# Mutations in a minibinder against a VapC family toxin

The target is a type II toxin-antitoxin system VapC family toxin from a Chlorobiales bacterium.

Target sequence: MMLLDTNIFLEILLQQSKEALAKTFINSQKKGSLFLSNYSLDSIGLKLYWTKKMNLLDQFGYDLKAAEISLLTLGTDDLSTLASDLQKWKLDFDDAYQYTLAKKHGLDLVSFDTDFDKTDLKRIEPQ

Starting binder sequence: QEEEEEEEDEEAREARIDKLRDKIMNDYFFLRRVRAQGDSPAAREIIILLRANIARHVKELEALL

A model of the two together, with the target as the first chain:
């Protein structure tokens, strides 16, 4: 059970240099074993909006459904833990959100971002 | 050689600018959502930390522009 960081889907949707690695990784996983945060969903939506690529939003939704990727969110009861984790690990806010969510649900994190390696979270990098 | 190095430095600078813009945009968006969820001690702490994070990234962005 793994949480996908935002950069995994940005590589795919924006056809960046690691697109093939991200696609191959997701396609090799058991359906229903992958999660995405609502933070990542909103971040991707905002990126597509600001770069005038909203036509890719339907493709993003199709990809999530096809891989049976479930959405997870932090609730109001999680905010004090988020604040503590942000200060403890000195993470940027977006990274702290993913960390707190992954720890809450006992998930490993799939990410190209090595900043998580300073934490006690297991990071999986698509190869 | 020196031109190639300057091109790589400029590409790195532009990539960092783009990343900072994304981080600032996402932080402002989340700030609005936290405020809409109502007032609580935890929400106030997150707002303070978000504002500090935004200020740090804005200062870095200004130095790169």
């Amino acid at each position: 059970m793994m949480l996908l960081d935002t950069n995994i889907f940005l590589e795919i949707l924006l056809q960046q240099s690691k697109e093939a690695l991200a696609k191959t990784f997701i396609n090799s996983q058991k359906k229903g074993s992958l999660f995405l945060s609502n933070y990542s969903l909103d971040s991707i939506g905002l990126k597509l909006y600001w770069t005038k690529k909203m036509n890719l939003l339907d493709q993003f939704g199709y990809d999530l459904k096809a891989a049976e990727i479930s959405l997870l969110t932090l609730g109001t009861d999680d905010l004090s833990t988020l604040a503590s984790d942000l200060q403890k690990w000195k993470l940027d806010f977006d990274d702290a959100y993913q960390y707190t969510l992954a720890k809450k649900h006992g998930l490993d994190l799939v990410s190209f971002d090595t900043d998580f390696d300073k934490t006690d979270l297991k990071r999986i990098e698509p190869q | 050689q020196e031109e190639e190095e300057e091109e790589e430095d400029e590409e790195a600078r532009e990539a960092r600018i783009d990343k900072l813009r994304d981080k600032i945009m996402n932080d402002y968006f989340f700030l609005r959502r936290v405020r809409a969820q109502g007032d609580s001690p935890a929400a106030r702490e997150i707002i303070i930390l978000l504002r500090a994070n935004i200020a740090r990234h804005v200062k870095e962005l200004e130095a790169l522009l």

All structures and changes in binding described here are computed predictions, and none has been checked by experiment.

Mutant 1. N53R replaces an asparagine on the binder's second helix that only grazes the target's Asp92 and Phe93. The mutant scores far below the starting design, which remains the running best. No reliable bound arrangement is predicted. A positive charge might seem to suit the nearby aspartate, but arginine is probably too long for the space.

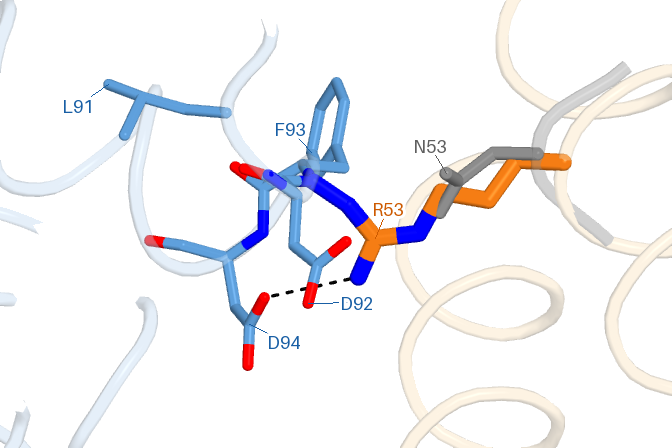
N53R beside the target's Leu91, Asp92, Phe93 and Asp94, with the old side chain in gray, the new one in orange and target residues in blue. The close-ups each come from a single predicted structure, whose polar contacts are dashed; the text counts only contacts that most of the models share.

Mutant 2. L49A shortens a second-helix leucine that rests against the target's Ala83 and Gln87. The result is expected to be a weaker binder and is set aside. Its position on the target is uncertain, so no new contacts can be assigned. A lone methyl group presumably cannot cover the surface that leucine reaches.

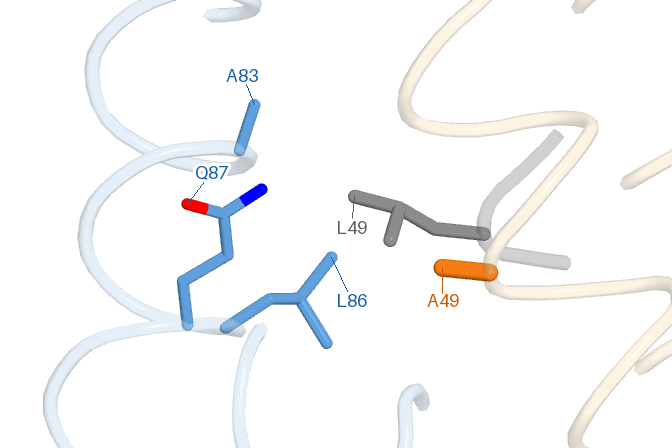
L49A with the target's Ala83, Leu86 and Gln87.

Mutant 3. On the binder's first helix, Phe30 nestles among the target's Tyr39, Phe93 and Tyr97, and F30E exchanges it for glutamate. This mutant scores far below the running best and yields no dependable model of the complex. The likely cost is the loss of a large ring from an aromatic cluster, perhaps compounded by burying a charge there.

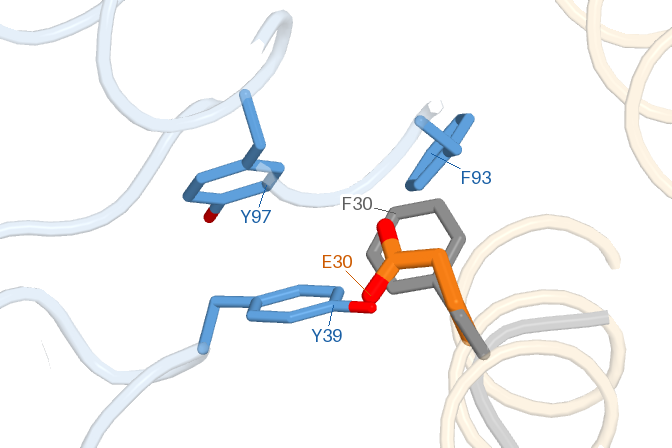
F30E with the target's Tyr39, Phe93 and Tyr97.

Mutant 4. A42S adds a hydroxyl to a second-helix alanine in contact with the target's Leu79. Predicted binding is essentially unchanged, and the mutation is not kept. The serine touches the target's Leu79 and Ser80, while the binder's Asn26 picks up a contact with the target's Tyr39. Either small side chain seems acceptable here.

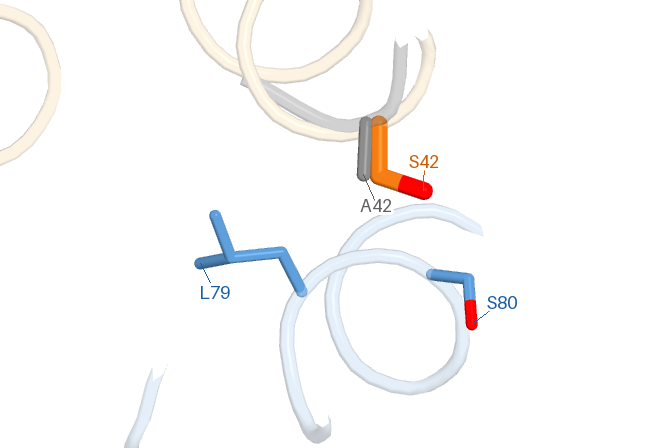
A42S with the target's Leu79 and Ser80.

Mutant 5. I46V removes one methyl group from a second-helix isoleucine lying against the target's Leu79, Leu82, Ala83 and Phe93. The mutant is expected to be a stronger binder and becomes the running best. Valine retains the target's Leu79 and Phe93 as partners. On the first helix, Asn26 now touches the target's Tyr39 and Asp27 forms a hydrogen bond to it. The smaller side chain may let both helices settle more comfortably against the target.

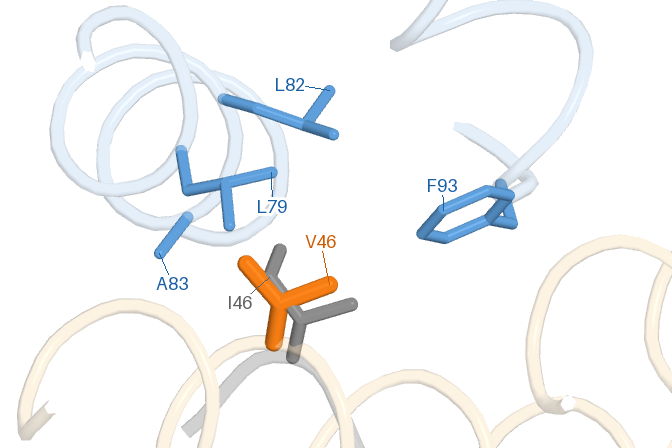
I46V with the target's Leu79, Leu82, Ala83 and Phe93.

Mutant 6. D18L, made with Val46 in place, substitutes leucine for a first-helix aspartate that forms a salt bridge with the target's Lys47. It scores below the running best. Leucine finds no lasting partner, and the binder's Asn26 and Asp27 lose their contacts with the target's Tyr39. Giving up the charge pair is the probable cause.

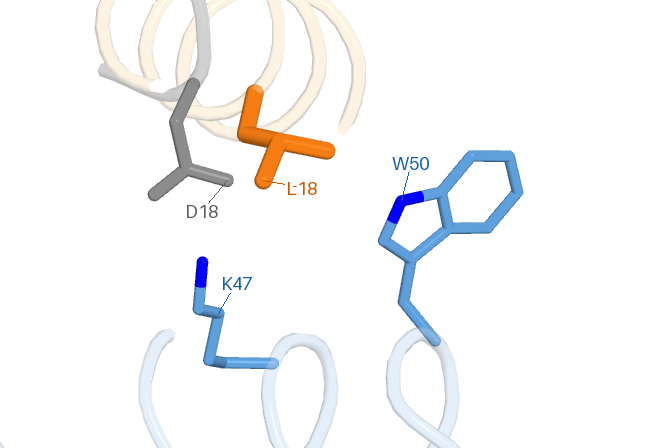
D18L with the target's Lys47 and Trp50.

Mutant 7. The first-helix Asn26 touches the target's Tyr39 and Ser43 and is hydrogen-bonded to the serine; N26Y puts an aromatic ring in its place. A weaker binder is expected, and the running best stands. Tyrosine contacts both target residues and reaches the target's Leu46 too, but the hydrogen bond is gone. The extra surface apparently does not repay the loss of a compact, well-placed polar group.

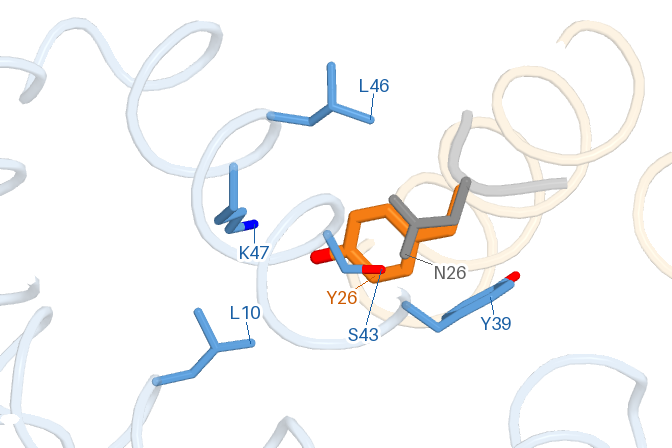
N26Y with the target's Leu10, Tyr39, Ser43, Leu46 and Lys47.

Mutant 8. F30V puts a small branched side chain where the binder's phenylalanine meets the target's Tyr39, Phe93 and Tyr97. The mutant falls far below the running best, with no trustworthy placement on the target. Since uncharged valine fares badly as glutamate does, the position seems to need the size or flat face of the ring, beyond mere hydrophobicity.

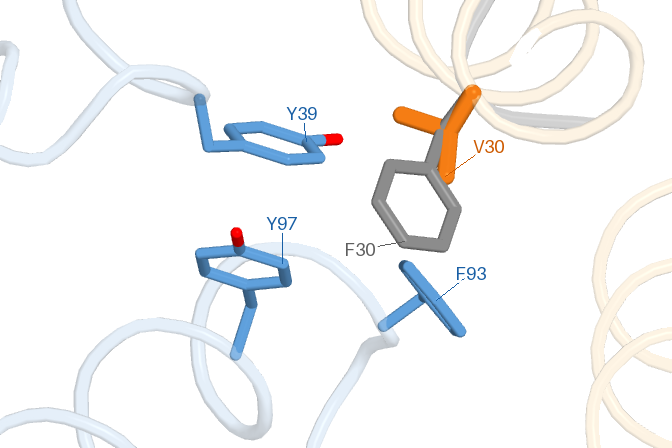
F30V with the target's Tyr39, Phe93 and Tyr97.

Mutant 9. D18Y offers tyrosine in place of the binder aspartate paired with the target's Lys47. This design is expected to be a weaker binder than the running best. Tyrosine lies against the lysine and hydrogen-bonds to it, yet the binder's Asn26 and Asp27 again lose touch with the target's Tyr39. Together with D18L, this suggests that a neutral side chain is a poor substitute for the salt bridge.

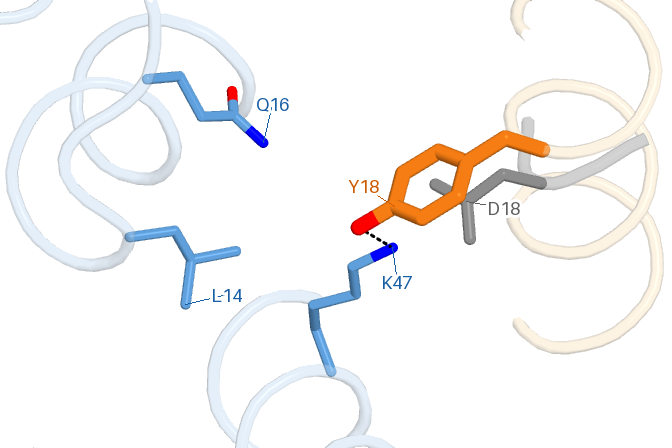
D18Y with the target's Leu14, Gln16 and Lys47.

Mutant 10. D27G strips the side chain from the first-helix aspartate that is hydrogen-bonded to the target's Tyr39. The mutant scores far above the running best and takes its place, carrying Val46 and Gly27. Glycine hardly contacts the tyrosine. On the second helix, Asn53 gains a hydrogen bond to the backbone of the target's Phe93, while Arg56 loses its salt bridge to the target's Asp92.

These exchanges do not readily explain so large a gain, especially as glycine usually destabilizes a helix. Removing the aspartate may relieve crowding, or spare a charge from partial burial near the target's aromatic rings.

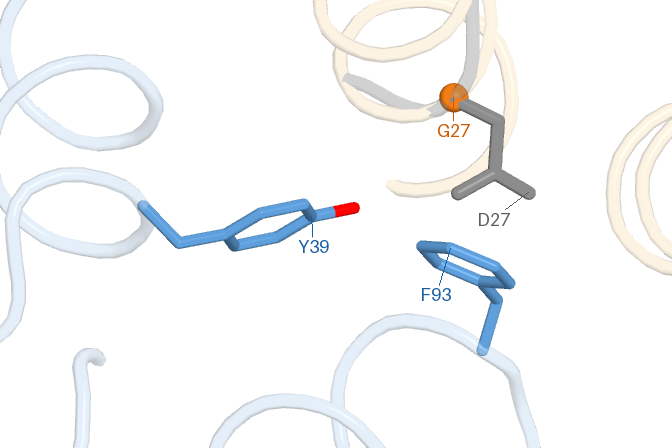
D27G with the target's Tyr39 and Phe93.

Mutant 11. V46Y enlarges the binder's valine, which in the running best touches the target's Leu79, Leu82 and Phe93. A much weaker binder is expected, and the complex cannot be modelled with confidence. With valine scoring above isoleucine and tyrosine far below valine, the simplest reading is a hydrophobic pocket with little room to spare.

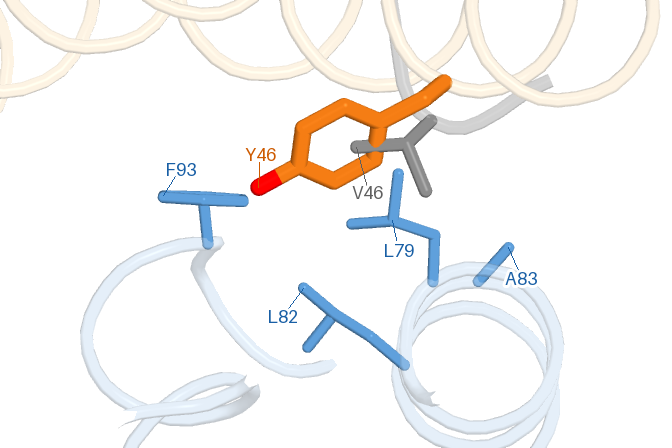
V46Y with the target's Leu79, Leu82, Ala83 and Phe93.

Mutant 12. The binder's Leu49 now spans the target's Ala83, Leu86 and Gln87, and L49I swaps it for its isomer. The mutant scores below the running best. Isoleucine keeps the first two contacts but not the third, although the binder's Glu45 gains a hydrogen bond to that glutamine. Branching next to the backbone probably suits this patch, and the helix, less well.

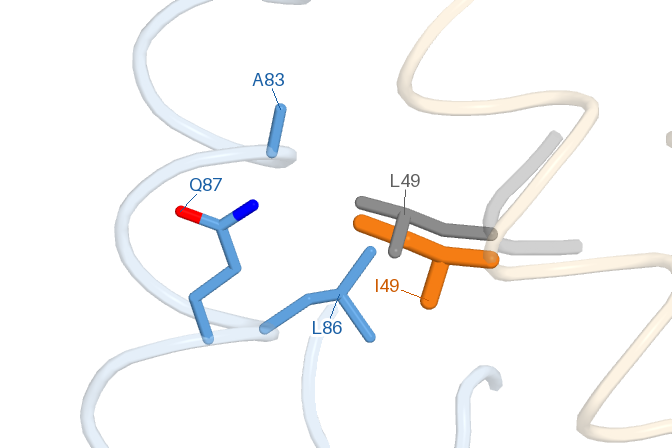
L49I with the target's Ala83, Leu86 and Gln87.

Mutant 13. L49T places threonine at the same binder position, where leucine covers the target's Ala83, Leu86 and Gln87. This mutant is expected to be a much weaker binder. Threonine touches only the target's Leu86. The binder's Arg56 regains its salt bridge to the target's Asp92, and its Gln37 loses contact with the target's Thr76. All three replacements point to a need for leucine's reach and shape, with threonine's polarity and branching perhaps adding to the penalty.

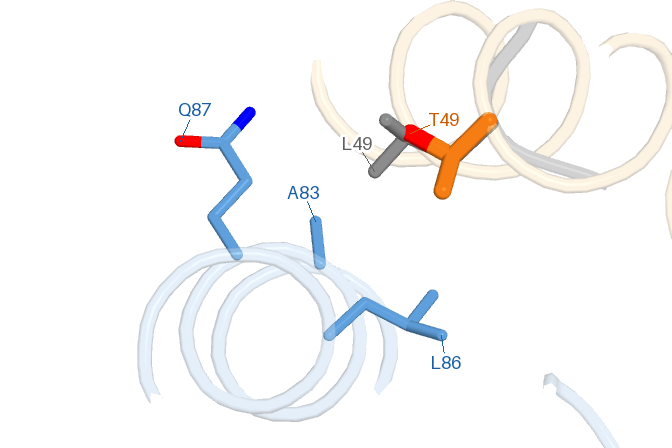
L49T with the target's Ala83, Leu86 and Gln87.

Mutant 14. N53D converts an amide to a carboxylate at the binder residue that now leans on the target's Phe93 and hydrogen-bonds to its backbone. It scores above the running best and joins Val46 and Gly27 in the design carried forward. Aspartate preserves both interactions and also contacts the target's Asp92, bringing two negative charges close together. A carboxylate may accept the backbone hydrogen bond well enough to outweigh that repulsion, though the contacts alone do not establish this.

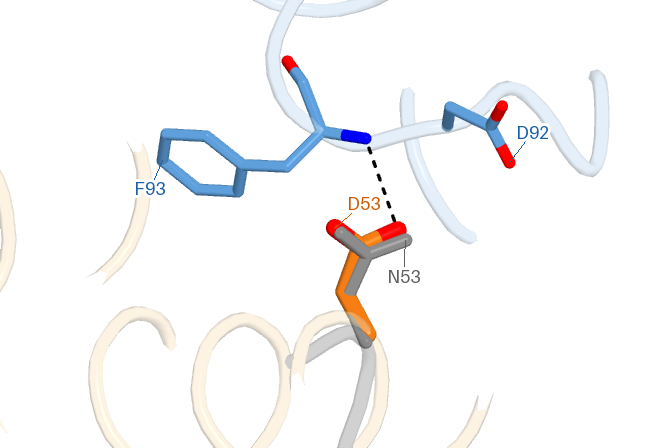
N53D with the target's Asp92 and Phe93.

Mutant 15. D53M introduces methionine for the binder aspartate that sits by the target's Asp92 and bonds to the backbone of its Phe93. The mutant lands far below the running best. Methionine removes the like-charge pairing and touches the target's Leu86, Asp92 and Phe93, but forms no hydrogen bond. The binder's Val46 and His57 also part from the target's Leu82 and Asp92, respectively. A short hydrogen-bond acceptor seems to matter more here than added nonpolar contact.

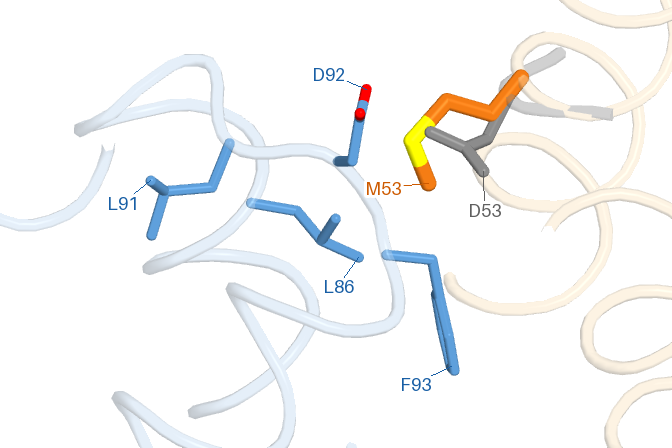
D53M with the target's Leu86, Leu91, Asp92 and Phe93.

Mutant 16. L50I alters the branching of a second-helix leucine that presses on the target's Phe93. It is expected to be a weaker binder, so leucine stays. Isoleucine still meets the ring, but the binder's Val46, one turn away, loses the target's Leu82 and Phe93. The change in shape appears to disturb the fit of its neighbor.

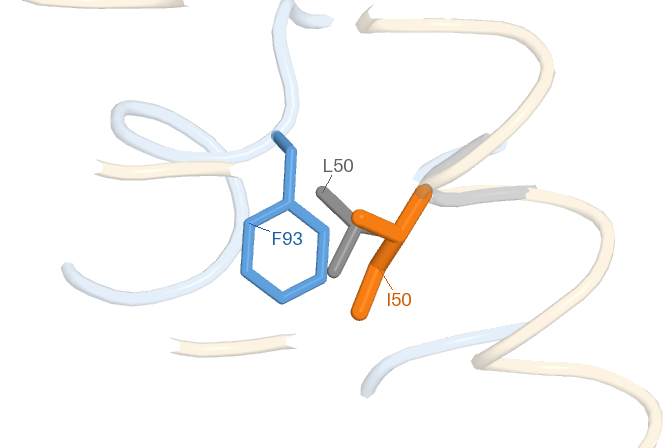
L50I with the target's Phe93.

Mutant 17. The first-helix Lys23 forms salt bridges with the target's Asp92 and Asp94 and lies against the latter; K23R replaces it with arginine. The mutant scores below the running best. Arginine keeps both bridges and adds others to the target's Asp95 and Asp113, while the binder's Val46 loses the target's Leu82. The richer charge network does not account for the outcome, but the bulkier group may shift the hydrophobic packing.

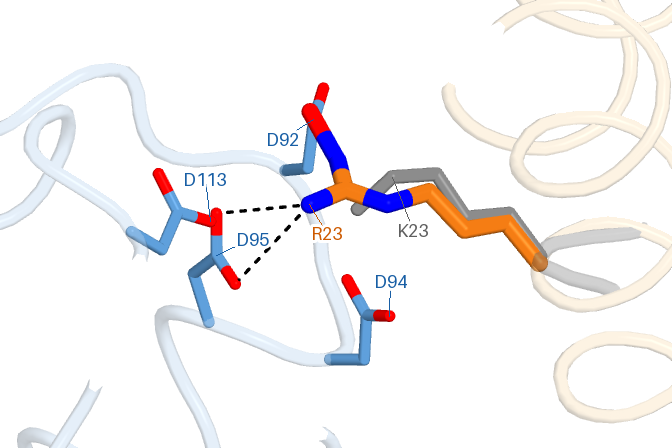
K23R with the target's Asp92, Asp94, Asp95 and Asp113.

Mutant 18. D53L puts leucine in place of the binder aspartate that touches the target's Asp92 and Phe93 and bonds to the Phe93 backbone. A much weaker binder is expected. Leucine contacts only the phenylalanine, without the hydrogen bond. The binder's His57 loses the target's Asp92, while its Val46 gains the target's Ala83. Leucine resembles aspartate in branching, so the missing polar group is the likelier explanation, consistent with methionine and arginine also lacking a short acceptor.

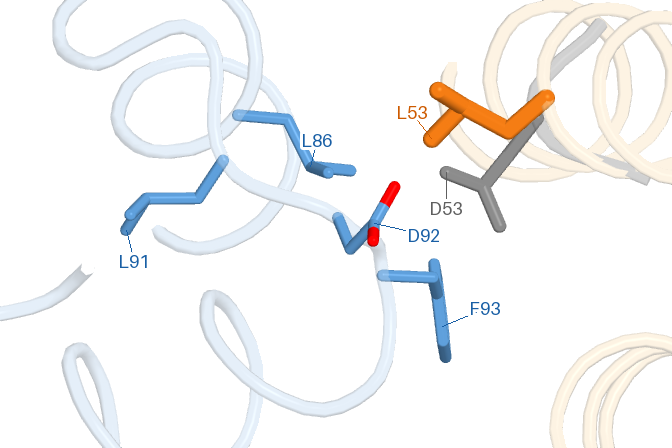
D53L with the target's Leu86, Leu91, Asp92 and Phe93.

Mutant 19. A43S adds a hydroxyl to a second-helix alanine that just brushes the target's Leu79. The mutant scores about level with the running best and is not adopted. Serine is equally remote from the leucine, suggesting that this position contributes little to the interface.

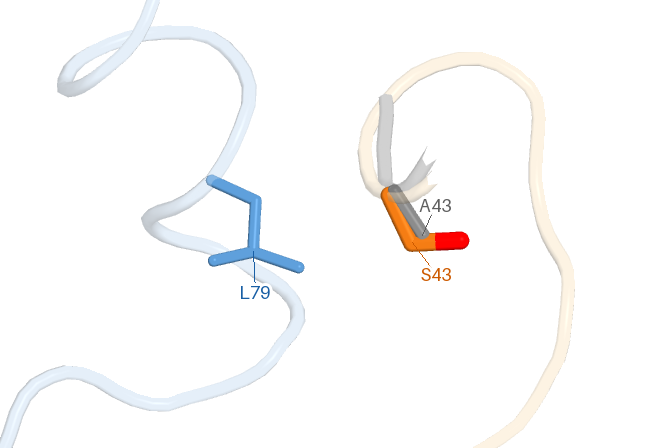
A43S with the target's Leu79.

The best design overall is mutant 14, which combines I46V, D27G and N53D. It scores far above the starting design, and its interface is predicted with confidence.

Final binder sequence: QEEEEEEEDEEAREARIDKLRDKIMNGYFFLRRVRAQGDSPAAREVIILLRADIARHVKELEALL

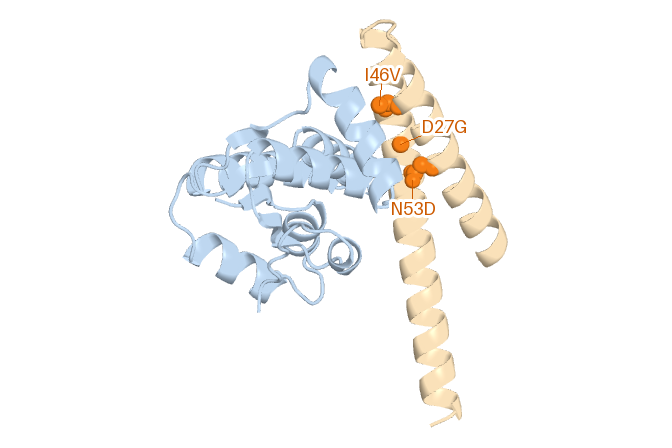
The final complex, with the target in pale blue, the binder in pale orange and the side chains that differ from the start as orange spheres.

The predictions favor a binder that fits closely around the target's Phe93. On the binder, that means a phenylalanine at position 30 for the cluster that includes the target's Tyr39 and Tyr97, a compact valine at 46 against the target's Leu79 and Leu82, and leucine at 50. Leucine is also preferred at 49, across the target's Ala83, Leu86 and Gln87. Position 53 favors a short acceptor for the target's Phe93 backbone, with aspartate ahead of asparagine, and position 27 does much better with glycine than with aspartate.

Among the other polar contacts, the predictions favor the binder's Asp18 for the target's Lys47, its Asn26 for the target's Ser43, and its Lys23 for the target's Asp92 and Asp94. Binder positions 42 and 43 accept alanine or serine. The changes to avoid are removing the ring at 30, adding bulk at 26 or 46, shortening 49, branching near the backbone at 49 or 50, neutralizing 18, and placing long or nonpolar side chains at 53. Additional contacts, as with arginine at 23, do not by themselves improve predicted binding.